Engineer: The target is large ribosomal subunit protein eL14: MSAMEVGRVCVKLKGREAGRRCVIVDIIDRNYVLVTGPEDLTGVRRRRVNMSHLEPLDEKIDIERNATDEEVKAALTA

The starting design is an 86-residue minibinder: GELVEREIEELYGDEDSPEAREMARILRRLEGLSFEEAVEVAMEEFRRDRALAEVLVSMIAYVLARRHGRERQDEAKRRLAEVARQ

Computed backbone of the complex, before any changes:
């Protein structure tokens, strides 16, 4: 299983954004991460999300913790 | 200010709840303070309302780490959680 870590690409499992891709940009605590699609690329807003509502994929991008939406988009589209 | 608005948007989205409103109020009170001052004020808030302490300790500690240095997250969490355990 792919680790829940900064740069991990995931799919949202719940809510309006279910089925959409996002990237973990920070670890908040044991249960929560901060993610972004970013919104203008995948439709997922930059938000705290429960890890149990995410499915990690084998894809990981190279970003630093708290990368901006612009940095994430650049990494995803390079 | 603008910082607190961004923090609340990231952590709570469009949620309009007592928890989100109290978090915003507390984060504004902590803005501009040193790490030590911010921890003391947060401890005071938690002594005043223990129910908030149970839900906000980890989130306040996370925000303080973002504002003052990631290395401070565990310290903030320990000190704030200590108040909640009384």
């Amino acid at each position: 299983m792919s680790a829940m870590e900064v740069g991990r690409v995931c799919v949202k499992l719940k809510g309006r954004e279910a089925g959409r891709r996002c990237v973990i940009v920070d670890i908040i605590d044991r249960n929560y991460v901060l993610v972004t699609g970013p919104e203008d690329l995948t439709g997922v807003r930059r938000r705290r999300v429960n890890m149990s509502h995410l499915e990690p994929l084998d894809e990981k991008i190279d970003i630093e913790r708290n990368a901006t939406d612009e940095e994430v988009k650049a990494a995803l589209t390079a | 200010g603008e910082l607190v608005e961004r923090e609340i948007e990231e952590l709570y989205g469009d949620e309009d709840s007592p928890e989100a409103r109290e978090m915003a109020r507390i984060l504004r009170r902590l803005e501009g303070l040193s790490f030590e001052e911010a921890v003391e004020v947060a401890m005071e808030e938690f002594r005043r309302d223990r129910a908030l302490a149970e839900v906000l300790v980890s989130m306040i500690a996370y925000v303080l780490a973002r504002r003052h240095g990631r290395e401070r997250q565990d310290e903030a969490k320990r000190r704030l959680a200590e108040v909640a355990r009384q």

How does it sit?

Analyst: Every structure and binding effect here is a prediction, with no binder made or tested. On the binder's first helix, Glu9 forms a salt bridge and a backbone hydrogen bond with target Arg47. Glu10 lies against target Leu34, pairs with Arg46 and bonds backbone to backbone with Arg48. Leu11 rests on that same Arg48 and hydrogen-bonds to it through the backbone.

From the binder's fourth helix, Met59 also leans on Arg48, while Tyr62 covers target Asp26 and Ile28, hydrogen-bonding to the aspartate. On the fifth, Gln73 bonds to the Ile28 backbone, and Arg70 lies against the like-charged target Arg65.

Engineer: With that as the template, what does p.Glu9Lys + p.Leu11Ile + p.Gly13Arg do?

Analyst: Glu9 and Leu11 hold target Arg47 and Arg48, and Gly13 grazes Arg47. Predicted affinity is far lower, and no reliable pose emerges. Adding positive charge beside these arginines may cause repulsion, though the mutations cannot be judged separately.

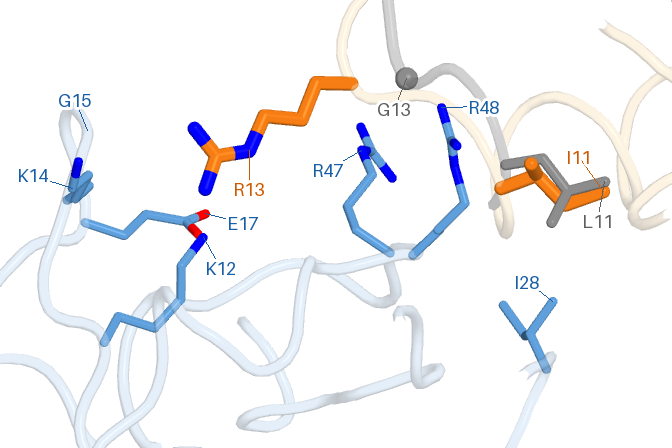
p.Leu11Ile and p.Gly13Arg near target Arg47 and Arg48, with old side chains gray, new ones orange and target residues blue. Each close-up shows one of several predicted models, with close polar atoms joined by dashes; the text counts only contacts that most of the models share.

Engineer: And p.Glu40Asp + p.Met59Ala?

Analyst: Glu40 has no lasting target contact, while Met59 leans on target Arg48. The pair is predicted to destabilize the complex. Asp40 stays clear, Ala59 only brushes target Ile28, and binder Tyr12 now meets Arg48. Losing methionine's long nonpolar surface is a plausible cause.

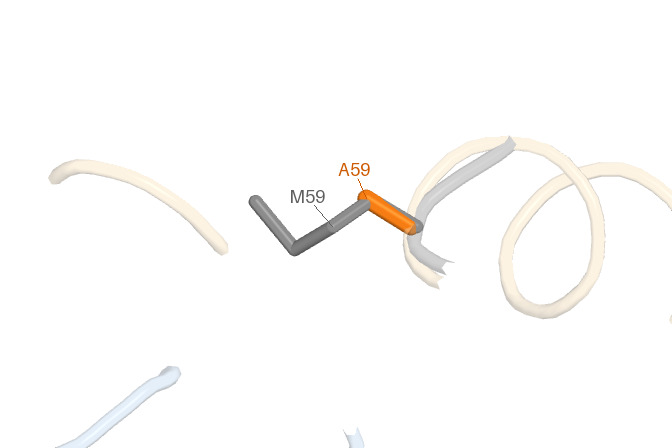
p.Met59Ala, with no target residue close enough to draw.

Engineer: What about p.Leu11Arg by itself?

Analyst: Leu11 lies along target Arg48. This mutation is predicted to be severely damaging, leaving the binder's placement uncertain. Leucine can cover the hydrocarbon stem of an arginine, whereas a second arginine probably brings like charges together.

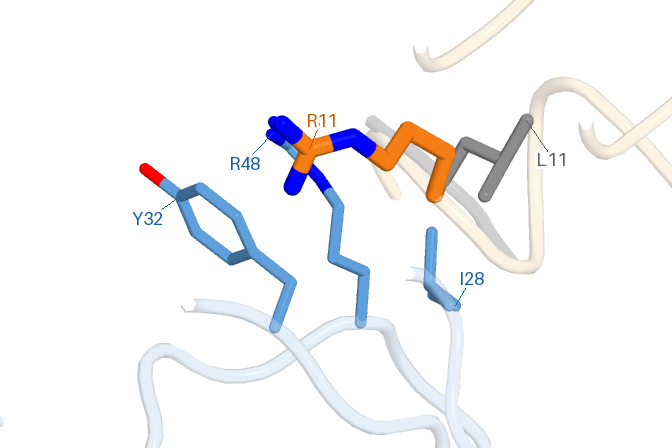
p.Leu11Arg with target Ile28, Tyr32 and Arg48.

Engineer: How does p.Asp14Ser + p.Arg66His + p.Arg70Lys fare?

Analyst: Asp14 has no regular partner, Arg66 grazes target Leu34 and Asn66, and Arg70 touches target Arg65. Predicted affinity is much lower. Without a dependable pose, the contacts cannot show which mutation matters.

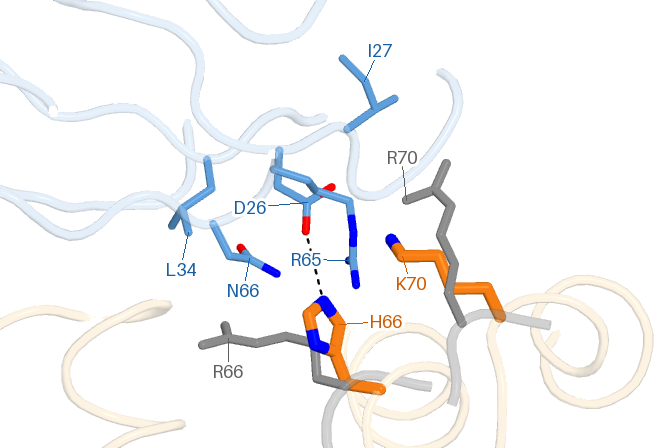
p.Arg70Lys and p.Arg66His near target Asp26, Leu34, Arg65 and Asn66.

Engineer: What happens with p.Tyr12Phe?

Analyst: Tyr12 makes only glancing contact with target Arg48. Removing its hydroxyl is predicted to be advantageous, and this variant becomes the template. Phe12 has no persistent target contact, so the interface does not explain the gain. The more hydrophobic ring may suit the binder's own packing.

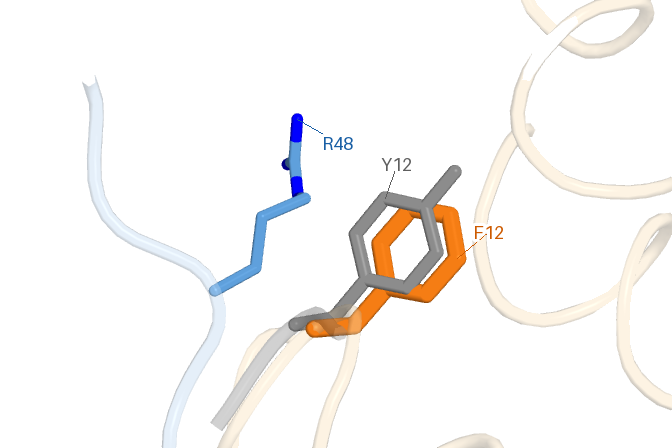
p.Tyr12Phe beside target Arg48.

Engineer: And p.Glu10Gln + p.Leu11Met?

Analyst: Glu10 pairs with target Arg46, and both residues bond to Arg48 through their backbones. The variant is predicted to destabilize the complex greatly, and it finds no convincing pose. Glutamine lacks the charge for a salt bridge and methionine is more flexible than leucine, so either could loosen this stretch.

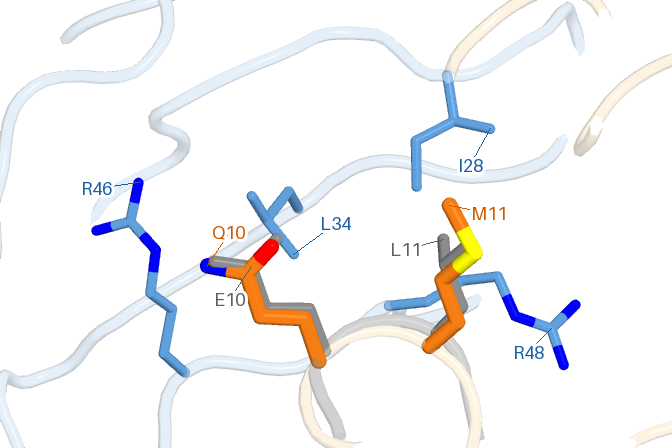
p.Glu10Gln and p.Leu11Met with target Leu34, Arg46 and Arg48.

Engineer: What of p.Pro18Glu + p.Ser58Gly?

Analyst: Neither old residue touches the target consistently. Predicted affinity is higher, and both mutations join the template. Glu18 stays away from the target, Gly58 skims target Ile28, and binder Lys77 gains a hydrogen bond to the Ile28 backbone. Glycine may permit a closer approach, but neither mutation is isolated.

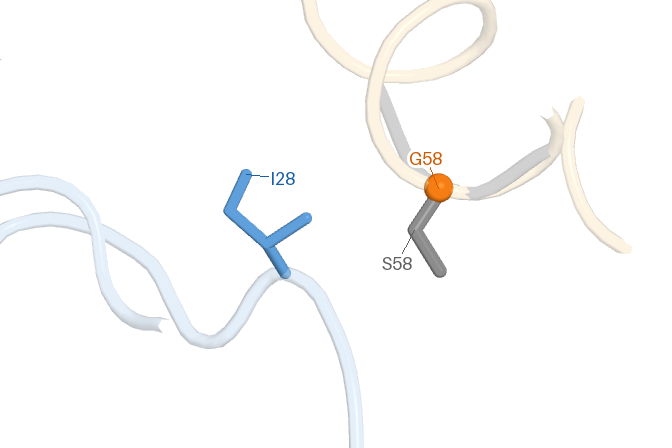
p.Ser58Gly beside target Ile28.

Engineer: Then p.Gly58Ser + p.Arg66Pro + p.Gln73His?

Analyst: Gly58 skims target Ile28. Binder Arg66 rests on target Asn66, near the like charge of Arg46. Gln73 hydrogen-bonds to target Asp26 and Asn66 and touches Arg65. The combination is predicted to be very damaging, with no trustworthy pose. Proline could disrupt the fourth helix, and histidine may not reproduce glutamine's bonds.

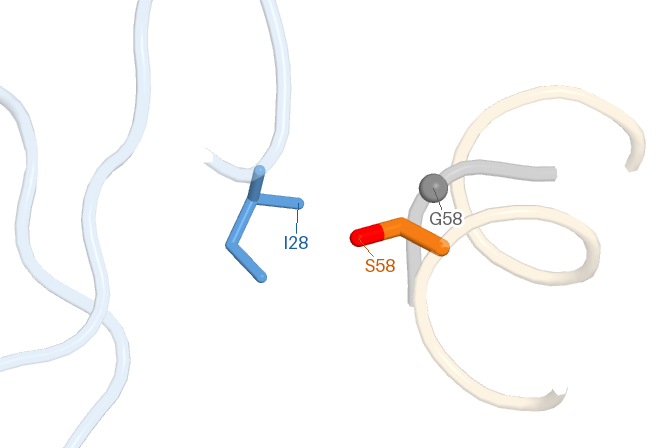
p.Gly58Ser next to target Ile28.

Engineer: What about p.Glu18Pro + p.Val55Pro + p.Gly58Ser?

Analyst: Of these, only Gly58 reaches the target, lightly, at Ile28. The variant is predicted to be tolerated, with about the same affinity, and the template stays. Neither proline engages the target. Ser58 sits against Ile28 and bonds to its backbone while Lys77 loses that bond, perhaps an even trade. Glycine therefore does not seem essential here.

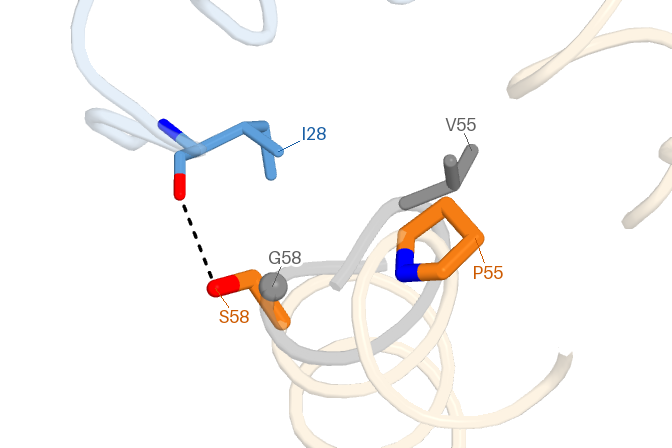
p.Gly58Ser and p.Val55Pro, with target Ile28.

Engineer: And p.Arg70Gln alone?

Analyst: In this template, Arg70 forms salt bridges with target Glu64 and Glu71 and touches Asn66. Predicted affinity is sharply lower. Gln70 lies against target Arg65 and Asn66, hydrogen-bonding to the latter, and binder Gln73 gains a bond to Arg65. These neutral contacts apparently fail to replace the salt bridges in this pose.

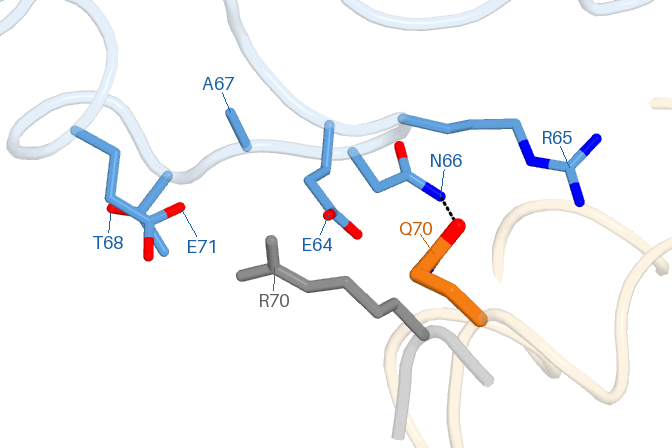
p.Arg70Gln among target Glu64, Arg65, Asn66 and Glu71.

Engineer: What does p.Val39Ile do?

Analyst: Val39, on the third helix, has no stable contact with the target. Predicted affinity is essentially unchanged, so the template keeps valine. Ile39 is also off the interface, where an extra methylene seems to matter little.

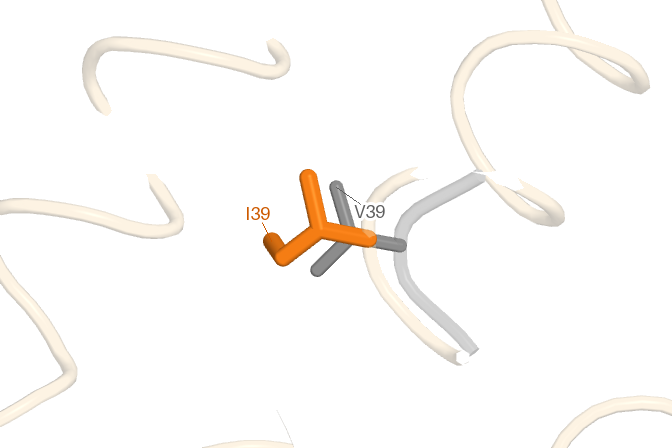
p.Val39Ile, with no target residue within drawing range.

Engineer: How about p.Glu10Asn + p.Asp74Ser?

Analyst: Glu10 lies on target Arg46 and bonds to the Arg48 backbone, while Asp74 forms a salt bridge with target Arg65. Together the mutations are predicted to destabilize the complex severely, and the pose is unresolved. Each removes an acid facing an arginine, so both may contribute.

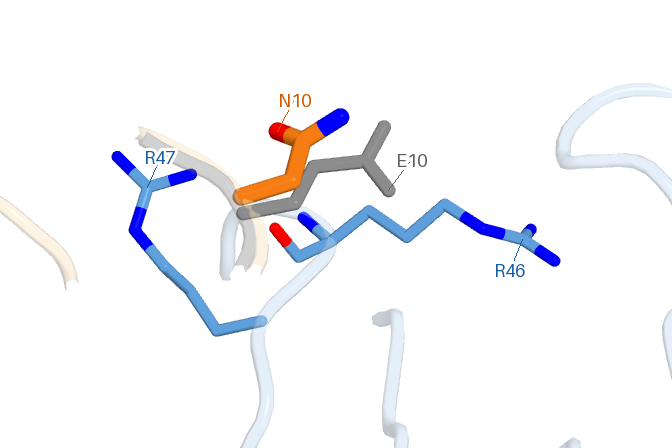
p.Glu10Asn near target Arg46 and Arg47.

Engineer: And p.Glu10Asp + p.Arg70Met?

Analyst: Glu10 meets target Arg46 and Arg48, and Arg70 pairs with target Glu64 and Glu71. Predicted affinity is far lower, again without a credible pose. Aspartate keeps the charge but shortens the reach, and methionine cannot form salt bridges. Either might account for the loss.

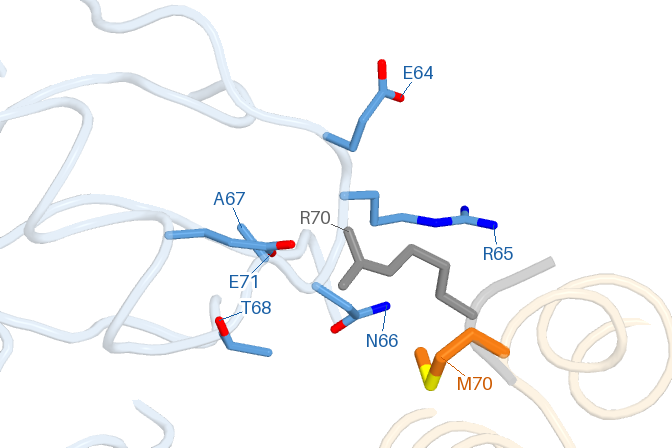
p.Arg70Met with target Glu64, Arg65, Asn66 and Glu71.

Engineer: What comes of p.Leu11Asp + p.Asp74Asn + p.Lys77Tyr?

Analyst: Leu11 covers target Arg48, Asp74 pairs with target Arg65, and Lys77 bonds to the target's Ile28 backbone. This set is predicted to be highly damaging, and no clear arrangement appears. An acid might seem suited to Arg48, but it gives up leucine's nonpolar surface. The other mutations cloud that inference.

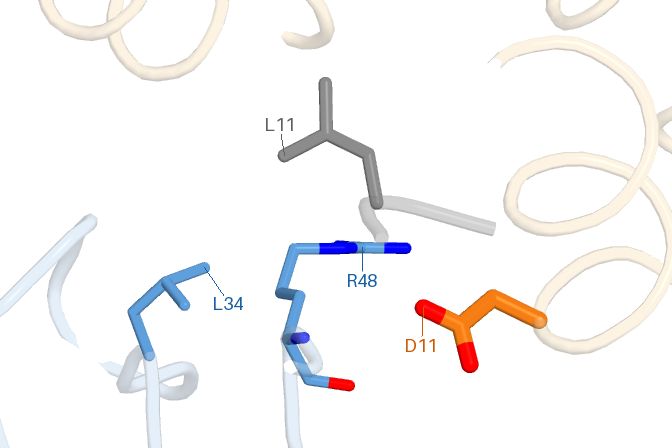
p.Leu11Asp near target Leu34 and Arg48.

Engineer: What about p.Ala53Tyr + p.Val57Gly + p.Arg70Tyr?

Analyst: Ala53 and Val57 make no sustained target contact, while Arg70 holds target Glu64, Glu71 and Asn66. The variant is predicted to stabilize the complex and becomes the template.

The pose shifts. Tyr53 and Gly57 stay off the interface, but Tyr70 lies against target Asp26 and Arg65 and hydrogen-bonds to Asp26. Binder Tyr62 also bonds to Asp26, leaving target Leu34, Arg46 and Asn66. Binder Glu10 regains Leu34, and Asp14 gains a salt bridge with target Arg45. Tyrosine may offset the lost charge with a broad ring and a hydroxyl, a combination glutamine, methionine and lysine lack. Credit still belongs to the whole set.

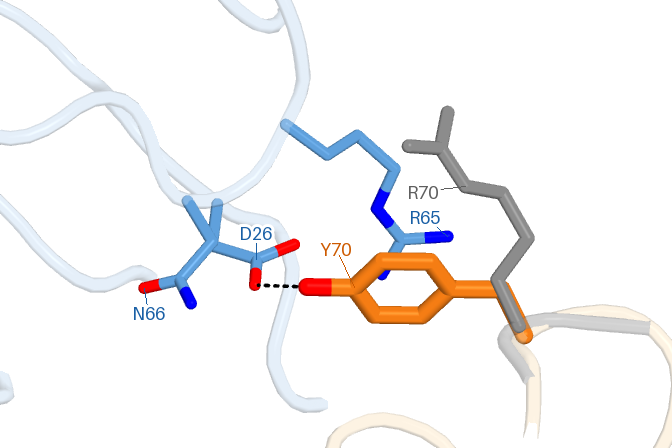
p.Arg70Tyr with target Asp26, Arg65 and Asn66.

Engineer: And p.Asp14Phe?

Analyst: Asp14, in a binder loop, now pairs with target Arg45. With phenylalanine there, predicted affinity is much lower and the pose becomes unreliable. The ring removes the salt bridge and may also disturb the loop.

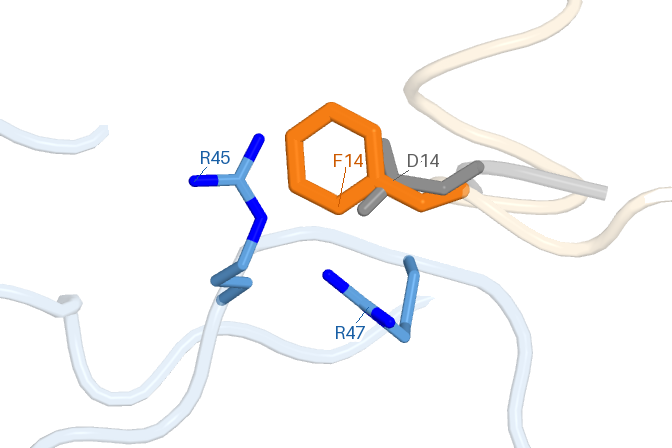
p.Asp14Phe near target Arg45 and Arg47.

Engineer: How does p.Arg66Lys compare?

Analyst: Binder Arg66 rests against target Asn66. The swap is predicted to be damaging. Lys66 only brushes target Asp26 and Asn66. Since the charge is retained, arginine's longer reach and flat guanidinium group probably matter.

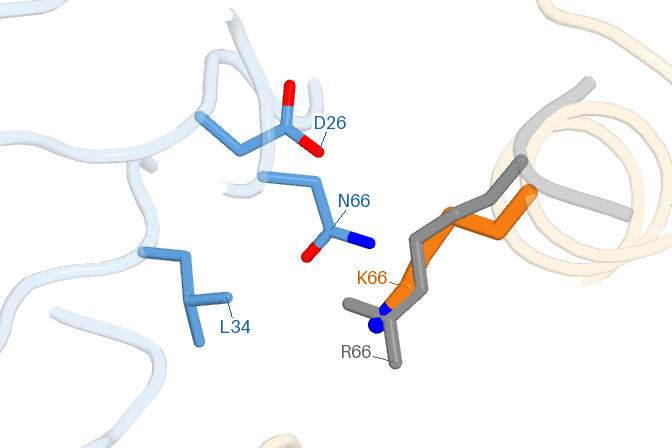
p.Arg66Lys with target Asp26, Leu34 and Asn66.

Engineer: What of p.Glu10Thr + p.Asp14Ser + p.Gln73Arg?

Analyst: Glu10 engages target Leu34, Arg46 and Arg48, Asp14 pairs with Arg45, and Gln73 bonds to the Ile28 backbone. These mutations are predicted to destabilize the complex greatly, leaving no well-defined pose. Removing acids and adding an arginine likely suits this basic surface poorly.

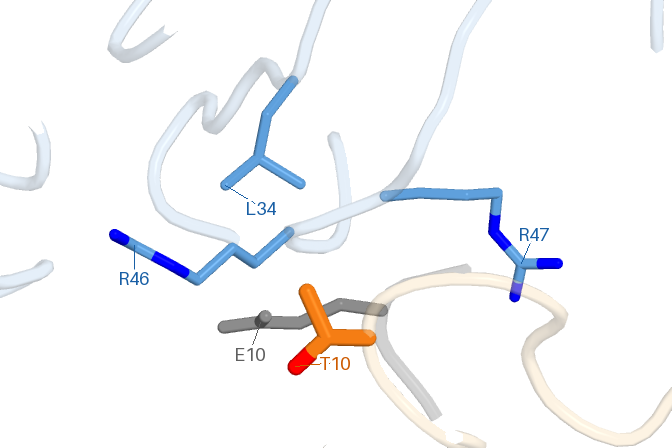
p.Glu10Thr near target Leu34, Arg46 and Arg47.

Engineer: And p.Gly13Glu + p.Tyr62His?

Analyst: Gly13 grazes target Arg47, while Tyr62 covers target Asp26 and Ile28 and bonds to Asp26. Predicted affinity is far lower. Glu13 finds no steady partner, although His62 keeps tyrosine's contacts and Gln73 gains a bond to target Arg65. Elsewhere, binder Glu10 loses Leu34, Asp14 loses Arg45, and Arg66 loses Asn66. Replacing glycine may reshape the loop, or the smaller ring may alter how the binder sits.

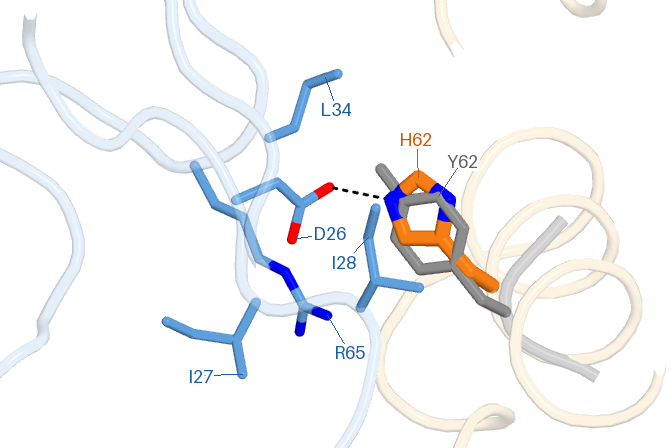
p.Tyr62His with target Asp26, Ile28 and Leu34.

Engineer: Which design comes out best overall?

Analyst: The template carrying p.Tyr12Phe + p.Pro18Glu + p.Ala53Tyr + p.Val57Gly + p.Ser58Gly + p.Arg70Tyr. Its predicted affinity is far higher than the starting design's, and its interface is modelled with confidence.

Its sequence is: GELVEREIEELFGDEDSEEAREMARILRRLEGLSFEEAVEVAMEEFRRDRALYEVLGGMIAYVLARRHGYERQDEAKRRLAEVARQ

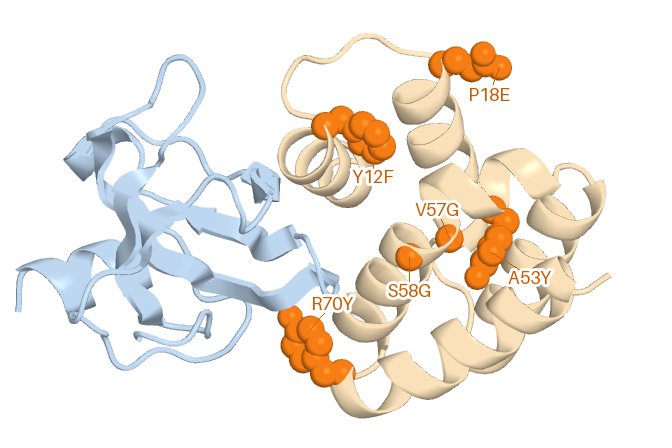
The whole final complex, with the target pale blue, the binder pale orange and side chains that differ from the start as orange spheres.

Engineer: So what does this target want from a binder?

Analyst: The predictions favor an acidic stretch with a nonpolar anchor against target Arg45 to Arg48. Binder Glu9, Glu10 and Leu11 supply backbone hydrogen bonds, Glu10 and Asp14 pair with Arg46 and Arg45, and Leu11 and Met59 give Arg48 a hydrophobic surface.

Around target Asp26 and Ile28, they favor aromatic side chains that also donate hydrogen bonds, as binder Tyr62 and Tyr70 do, with Tyr70 extending to target Arg65. Binder Gln73 bonds to the Ile28 backbone, and Arg66 suits target Asn66 better than lysine does. Phe12 is favored over tyrosine without a lasting contact.

They disfavor positive charge at binder position 11, phenylalanine at 14 and glutamine at 70. Replacing Glu10 or Gly13, shortening Met59 and neutralizing Asp74 also look risky, though those mutations appear only in combinations.